# Mutational analysis of a minibinder against a DinB family protein

The target is a DinB family protein from Bacteroidota.

Target sequence: MLSDACSQQLEELAELLLQLSPEDYSGISPVFKSSSIGQHVRHILEFFECLISQYDQGEINYDLRRRDLRLEADPYFALEKIRELQTINHIPDKELKILQDHFPNSQPVKTSFYRELLYNLEHCVHHQALIRLACLSIPHVRISENFGVARSTLTFISKKAEN

Starting binder sequence: GIKEKLEAKLKILEKEADRLNEIMWDKILELYKYTQLDMKDGKEKHKKEVEKLFKEIKELKKKEDAVNKKINETKEEIRELEAQ

Structure prediction before any mutation:
Amino acid sequence: MLSDACSQQLEELAELLLQLSPEDYSGISPVFKSSSIGQHVRHILEFFECLISQYDQGEINYDLRRRDLRLEADPYFALEKIRELQTINHIPDKELKILQDHFPNSQPVKTSFYRELLYNLEHCVHHQALIRLACLSIPHVRISENFGVARSTLTFISKKAEN
Amino acid sequence: GIKEKLEAKLKILEKEADRLNEIMWDKILELYKYTQLDMKDGKEKHKKEVEKLFKEIKELKKKEDAVNKKINETKEEIRELEAQ
């Protein structure tokens, strides 16, 4: 199920967070030059949080997501947020609308909770791929093969290994 | 009937998955405490605790995955009945 995939990607993120000092997490990465691993993690978590917190009202606007700078400062708060997001497995699909504030005069876009979960999964994988690159400069960090890899790519690799 | 039995089974399975997940996350946060203490000290004073917690977390995840598989199978059975 799509919710299981989201939960698994967040748990793989948690496995990485256990290995990072606060300095490794919040420091400006030499790979990114302008951002930290923590900033990428905060973006992942706040997008999931936005979807879940705005679910009941049925109108999702990621530009109005709540920002919590503690999520980028200390892996502890990111781990607690991941724990909170595990409720995603209990939320049924429904019709939603996407709103946004960065393009003036735009109309709401029809979507669904499961379609937004797919967006969040892809968004999560994208940031994880960037985080994987940043971690190459951090000794002793072990990253799972699924971390930051699109599910279609994982399916292809599995089929190739079976041959 | 059959649907009511499947729904009762689903509730039991979901409670079990939630309980396993809660225990697992308590251990994850405990593990974080030890890994941060060891990083701060630059030593592996808590290596045995870290290894034990890591093993326990892996076993709990394995159990949770098995329960989630049964949940998904049960949900599919319910959907098939609803399509009749």

All structures and binding outcomes described here are computed predictions, and none has been checked by experiment.

## The first helix near target Leu79 and Arg83

Once Glu22Lys is introduced into the starting binder, the predicted interaction with the target weakens. Position 22 lies on the binder's first helix and only grazes target Arg83, whether it holds glutamate or lysine. Nearby packing shifts, with binder Leu29 gaining contact with target Tyr76 and binder Trp25 losing contact with target Leu79. A positive charge beside the arginine may be unfavorable, and the altered tryptophan packing may add to the cost. The starting design remains the parent, the sequence on which variants are built.

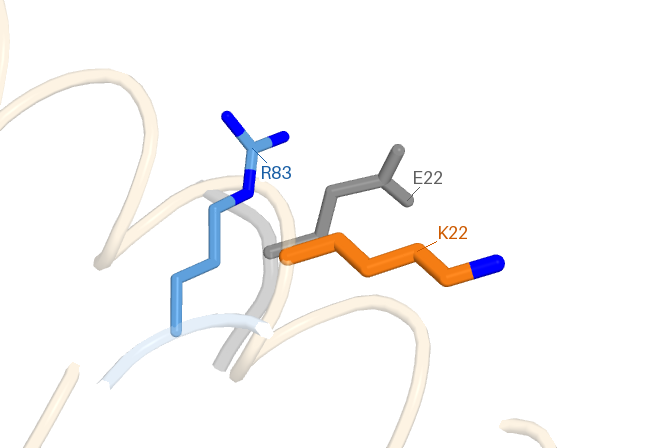
Glu22Lys beside target Arg83, with the old side chain in gray, the new one in orange and the target residue in blue. Dashes in these pictures mark polar contacts in a single prediction; only those that persist from model to model count as bonds in the text.

In terms of predicted binding, Trp25Ile is a large step backward from the parent. Binder Trp25 rests against target Ala14, Leu79, Ile82 and Arg83, whereas the isoleucine variant cannot be placed reliably on the target. Isoleucine is also hydrophobic, so the result suggests that this patch needs the size or flat shape of the indole ring as well.

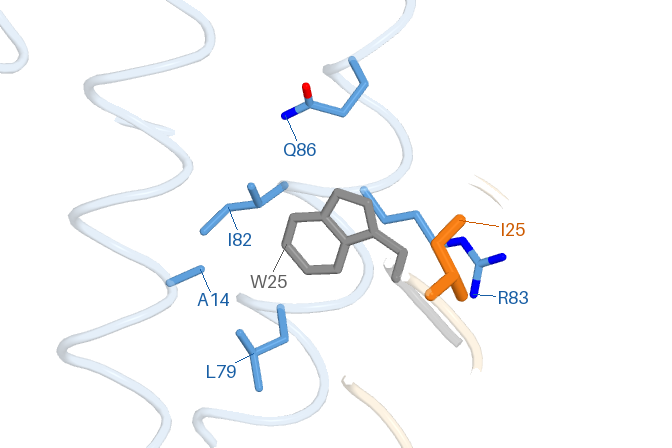
Trp25Ile overlaid on the parent's pose, with target Ala14, Leu79, Ile82, Arg83 and Gln86.

Under Trp25Thr, the computed affinity falls sharply. The tryptophan's packing around target Leu79 and Ile82 again gives way to an uncertain placement. Threonine is small, branched and partly polar, and probably covers little of the surface that the indole buries.

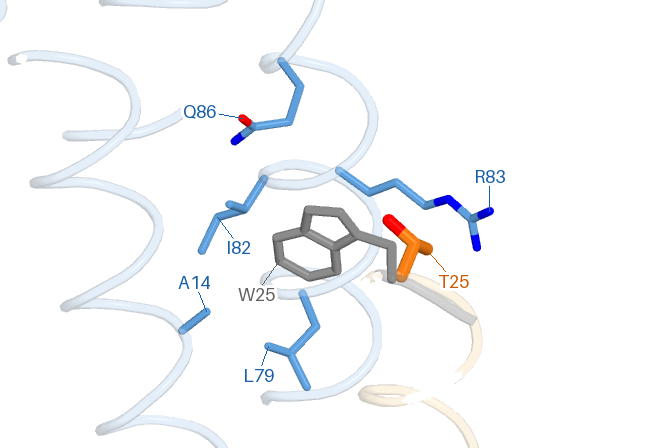
Trp25Thr overlaid on the parent's pose, with target Ala14, Leu79, Ile82, Arg83 and Gln86.

## The target segment from Leu18 to Ser21

In silico, Gly1Ser/Met39Phe should lower affinity for the target. Binder position 1, at the amino terminus, has no lasting target contact in either form. On the first helix, Phe39 lies against target Gln19, Leu20 and Ser21 just as methionine does, so the ring finds no new partner. Binder Tyr32 gains a hydrogen bond to the backbone of target Tyr76, while binder Thr35 loses its bond to the backbone of target Leu18. Flexible methionine may fit this edge better than a rigid ring, although the two mutations are not tested separately.

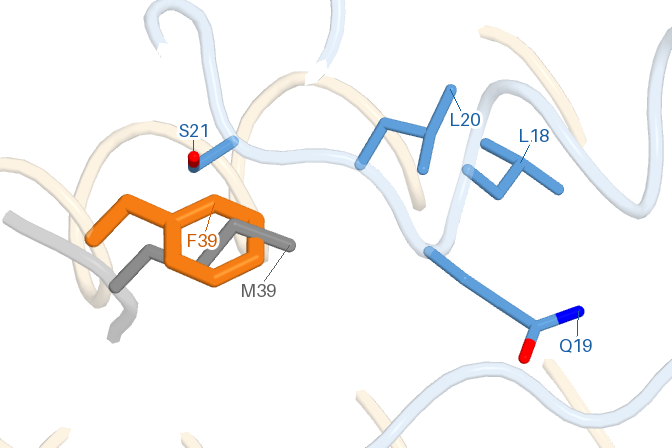
Met39Phe with target Leu18, Gln19, Leu20 and Ser21.

## The hydrophobic patch and its polar surroundings

The Asp26Asn/Leu29Glu variant's modelled grip on the target is far looser than the parent's. In the parent's first helix, Asp26 forms a salt bridge with target Arg83 and Leu29 sits against target Leu79. The variant has no dependable bound arrangement. It both neutralizes the arginine's partner and brings a carboxylate to a nonpolar contact, and either change could account for the loss.

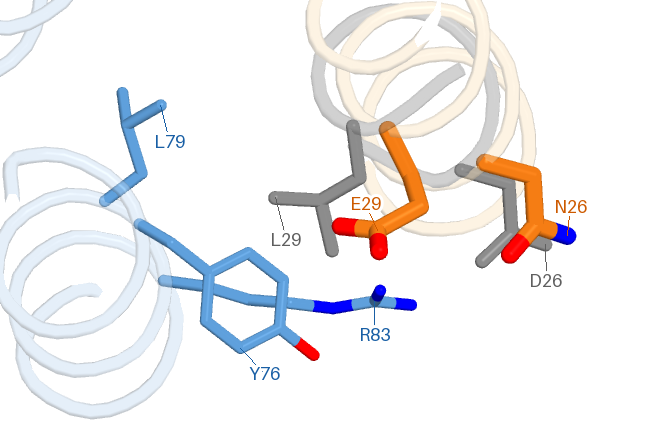
Asp26Asn/Leu29Glu overlaid on the parent's pose, with target Tyr76, Leu79 and Arg83.

The Trp25Gln variant looks like a worse binder than the parent in the prediction. The binder docks differently, and Gln25 forms a hydrogen bond to the backbone of target Val31 in place of the tryptophan's packing around target Leu79. The penalty is smaller than with isoleucine or threonine, but it belongs to another pose and does not show that glutamine suits the original patch.

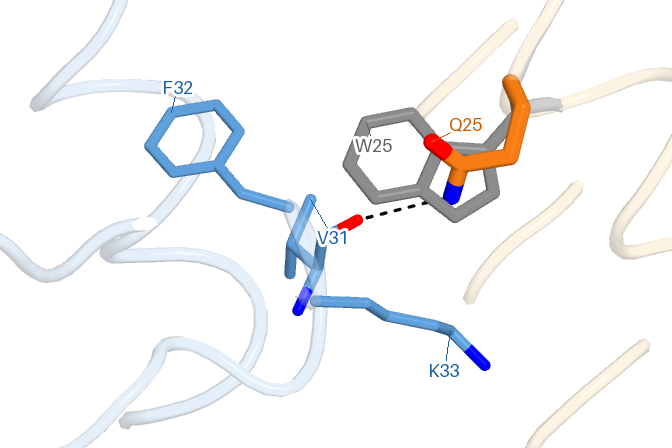
Trp25Gln with target Val31, Phe32 and Lys33, the parent binder being overlaid on the new pose.

Once Asp18Leu/Glu64His/Asn72Val is introduced, the predicted interaction weakens greatly. In the parent, Asp18 on the first helix touches target His90 and forms a hydrogen bond to it. On the second helix, Glu64 lies near the like-charged target Glu11, and Asn72 is hydrogen-bonded to target Asp4. The variant's position on the target is unresolved. Leucine and valine side chains cannot make hydrogen bonds, which may outweigh any relief of repulsion at position 64, but the individual effects are unknown.

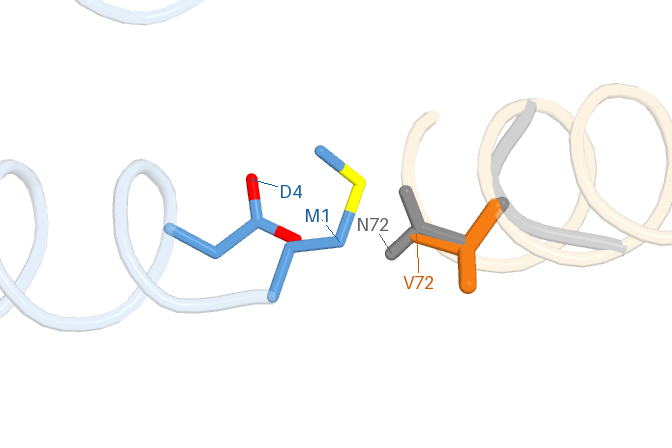
Asn72Val overlaid on the parent's pose, with target Met1 and Asp4.

For predicted binding, Ile28Val/Lys61Asn is a major setback relative to the parent. Binder Ile28, on the first helix, contacts target Leu18, and binder Lys61, on the second, forms a salt bridge with target Glu11. No trustworthy complex emerges for the variant. Valine shortens the nonpolar side chain, while asparagine lacks both the reach and the charge of lysine, so either mutation or both may be responsible.

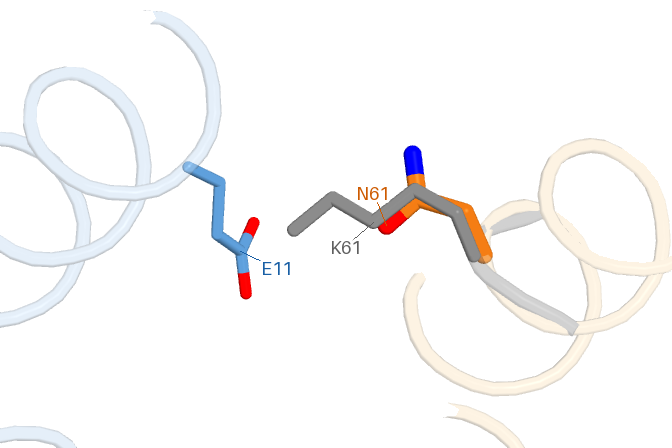
Lys61Asn overlaid on the parent's pose, with target Glu11.

## The middle of the first helix

Under Leu29Phe/Thr35Asn, the computed affinity moves upward. Binder Leu29 reaches only target Leu79, whereas Phe29 spreads across target Tyr76, Leu79, Glu80 and Arg83. Binder Asn35 keeps the hydrogen bond that threonine makes to the backbone of target Leu18. The wider packing of the aromatic ring is a plausible source of the gain, although a contribution from Asn35 cannot be excluded. This variant becomes the parent, and both mutations are carried forward.

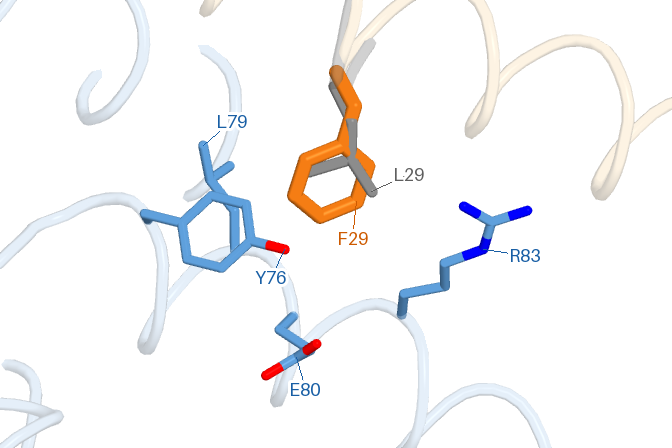
Leu29Phe with target Tyr76, Leu79, Glu80 and Arg83.

In silico, Phe29Glu should reduce affinity relative to this new parent. The binder adopts another pose, in which Glu29 holds no persistent contact and the ring's packing along the target helix is gone. Glutamate is probably a poor match for a site formed partly by the nonpolar Leu79 and the acidic Glu80 of the target.

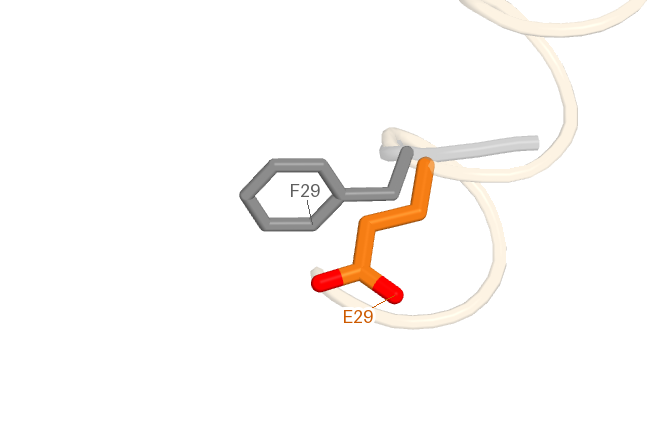
Phe29Glu with the parent binder overlaid on the new pose, where no target residue is near enough to be drawn.

The Trp25Asn variant's predicted hold on the target is much looser than before. The binder shifts to a different pose, and Asn25 finds no stable partner to replace the tryptophan's contacts. A short polar amide appears unable to stand in for a broad ring on this largely nonpolar surface.

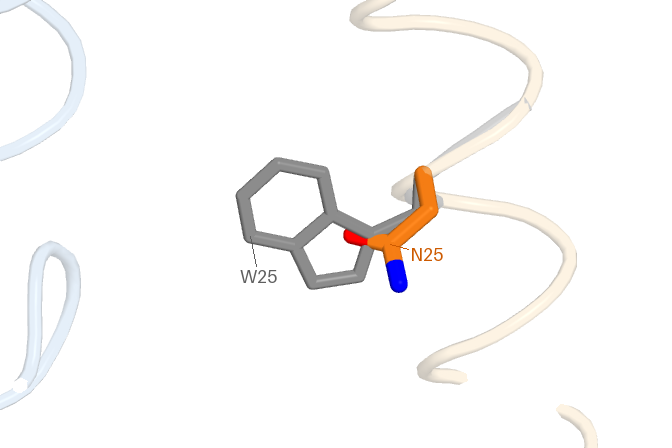
Trp25Asn with the parent binder overlaid on the new pose and no target residue within drawing distance.

The Phe29Ala/Leu31Asn variant is modelled as a far worse binder than the parent. In the parent, Phe29 covers the surface around target Tyr76 and Leu79, while Leu31 only brushes target Leu18. The variant settles into no well-defined complex. Removal of the ring is a likely cause, but asparagine also favors helices less than leucine does, so the change at position 31 may contribute.

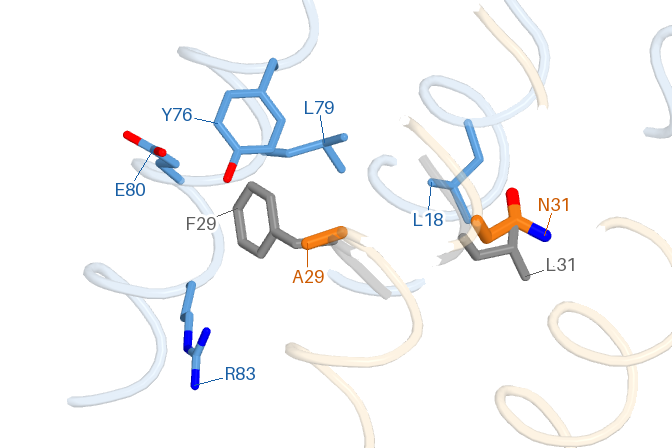
Phe29Ala/Leu31Asn with target Leu18, Tyr76, Leu79, Glu80 and Arg83.

Once Trp25Phe/Phe29Leu is introduced, the computed interaction weakens severely. The parent's Trp25 and Phe29 both lean on target Leu79 and Arg83, and with both side chains made smaller the docking becomes uncertain. Leucine at position 29 is compatible with a defined interface in the starting design, which casts suspicion on position 25, though this pair alone cannot settle the matter.

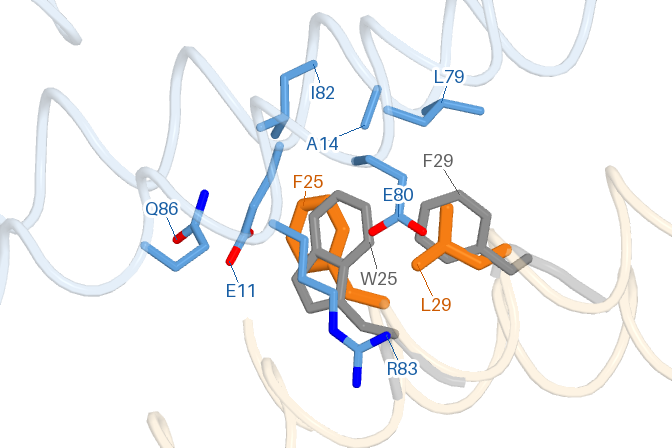
Trp25Phe/Phe29Leu with target residues including Ala14, Leu79, Glu80, Ile82 and Arg83.

In terms of expected binding, Trp25Phe alone is a large step backward from the parent. Even with binder Phe29 in place, the packing around target Leu79, Ile82 and Arg83 gives way to an ill-defined complex. An aromatic ring at position 25 is therefore not sufficient. Together with the isoleucine, threonine, glutamine and asparagine variants, this suggests that the site depends on the full breadth of the indole.

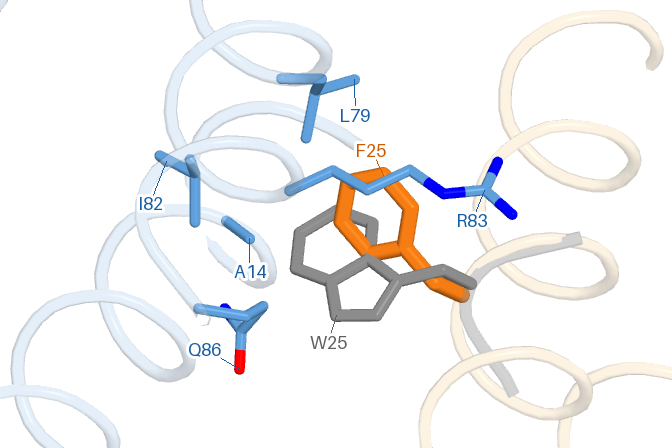
Trp25Phe overlaid on the parent's pose, with target Ala14, Leu79, Ile82, Arg83 and Gln86.

## Target Glu11 and the margins of the interface

Under Lys61His, the predicted affinity moves downward. Binder Lys61 forms a salt bridge with target Glu11, whereas His61 lies against the same residue and makes a hydrogen bond to it. Histidine is mostly uncharged at neutral pH, so the loss suggests that a positive charge serves better here than contact alone.

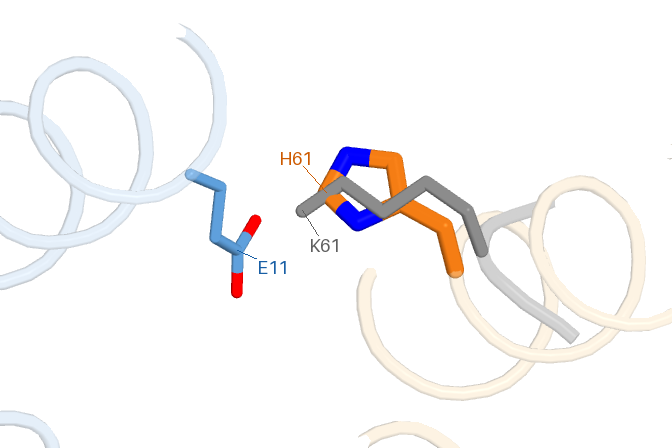
Lys61His with target Glu11.

In silico, Leu31Tyr should lower affinity substantially. Binder Leu31 makes only marginal contact with target Leu18, and the tyrosine packs against it more fully. New contacts also appear around target Glu11: binder Asn21 forms a hydrogen bond to it, binder Met24 touches it, and binder Asp65 brings a like charge close. That repulsion may contribute, but the contacts do not readily explain so large a loss.

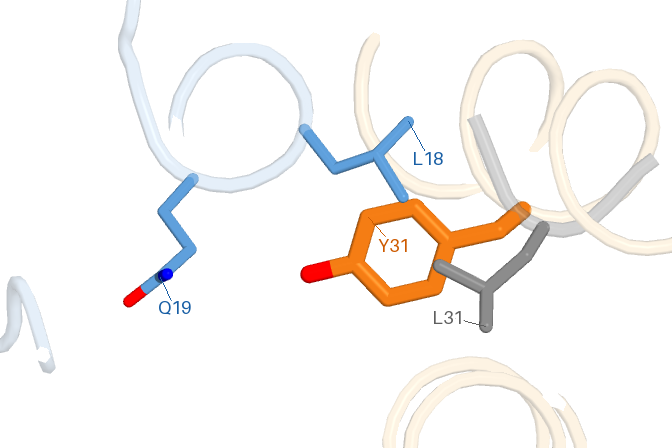
Leu31Tyr with target Leu18 and Gln19.

The Phe54Lys variant's modelled grip on the target is tighter than the parent's. Position 54, on the binder's second helix, has no consistent target contact with either side chain. Elsewhere, binder Trp25 gains contact with target Gln86, and binder Asn72 with target Met1. The effect appears indirect, perhaps through a small adjustment of the helices or a more favorable overall charge, and the contacts do not establish its cause. Phe54Lys joins Leu29Phe/Thr35Asn in the parent.

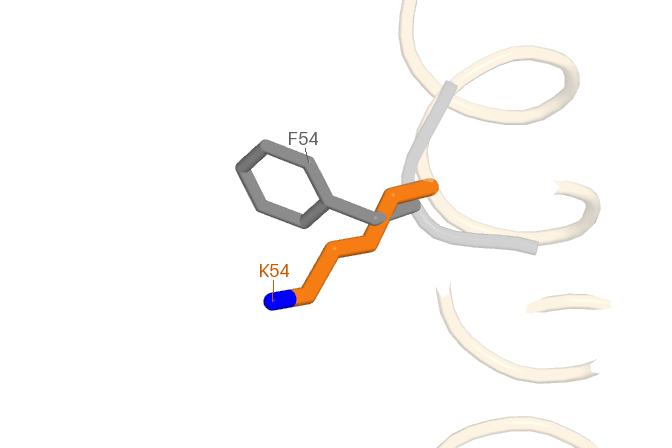
Phe54Lys, with no target residue close enough to be drawn.

The Glu14Leu/Glu22Asn/Glu64Arg variant looks like a better binder than the parent in the prediction. Binder position 14, on the first helix, only skims target His90 before and after. Binder Asn22 keeps the backbone hydrogen bond that Glu22 makes to target Arg83 in this parent and adds a bond through its side chain. At binder position 64, arginine turns a like-charge approach to target Glu11 into a salt bridge. Some packing is lost, as binder Trp25 leaves target Ala14 and Gln86 and binder Phe29 leaves target Arg83. The charge reversal and the added hydrogen bond plausibly outweigh these losses, but no single mutation can be credited. All three are carried forward.

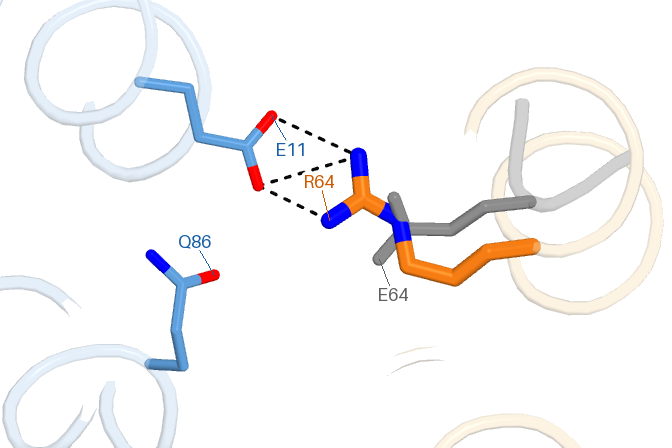
Glu64Arg with target Glu11 and Gln86.

## The complete interface

The best design overall carries Glu14Leu/Glu22Asn/Leu29Phe/Thr35Asn/Phe54Lys/Glu64Arg. It is predicted to bind far better than the starting design, and its interface is modelled with confidence.

Final binder sequence: GIKEKLEAKLKILLKEADRLNNIMWDKIFELYKYNQLDMKDGKEKHKKEVEKLKKEIKELKKKRDAVNKKINETKEEIRELEAQ

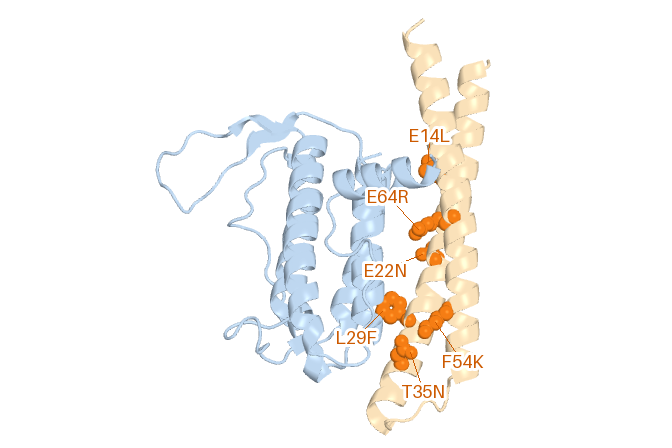
The whole final complex, with the target in pale blue, the binder in pale orange and the side chains that differ from the start as orange spheres.

The predictions favor a binder that lays large aromatic side chains on the target helix bearing Tyr76, Leu79, Ile82 and Arg83. Tryptophan at binder position 25 is the clearest preference, since every replacement tried fares worse, including phenylalanine. At position 29, phenylalanine is the favored residue, although its gain over leucine comes together with Thr35Asn. Binder Ile28 and Tyr32 extend the packing to target Leu18, and Tyr32 also contacts target Pro75, Tyr76 and Leu79 and forms a hydrogen bond to target Asp74.

Around this core, the models favor complementary charges and hydrogen bonds. Target Arg83 is met by an acid at binder position 26 and a neutral amide at position 22. The binder's second helix does best with long, positive side chains, Lys61 pairing with target Glu11 and Glu15, and Arg64 with Glu11. At the edges, binder Asn35 and Gln36 bond to the target backbone at Leu18 and Leu20 respectively, binder Met39 covers target Gln19 to Ser21, and binder Asn72 bonds to target Asp4. Most of these outer preferences rest on modelled contacts or combined mutations and are less certain than the preference for Trp25. Away from the contact surface, lysine is favored over phenylalanine at binder position 54.

The predictions argue against smaller or polar residues at binder position 25, glutamate at 29, lysine at 22 and loss of the positive charge at 61. They also discourage tyrosine at 31, despite the contacts it adds, and, less certainly, phenylalanine at 39.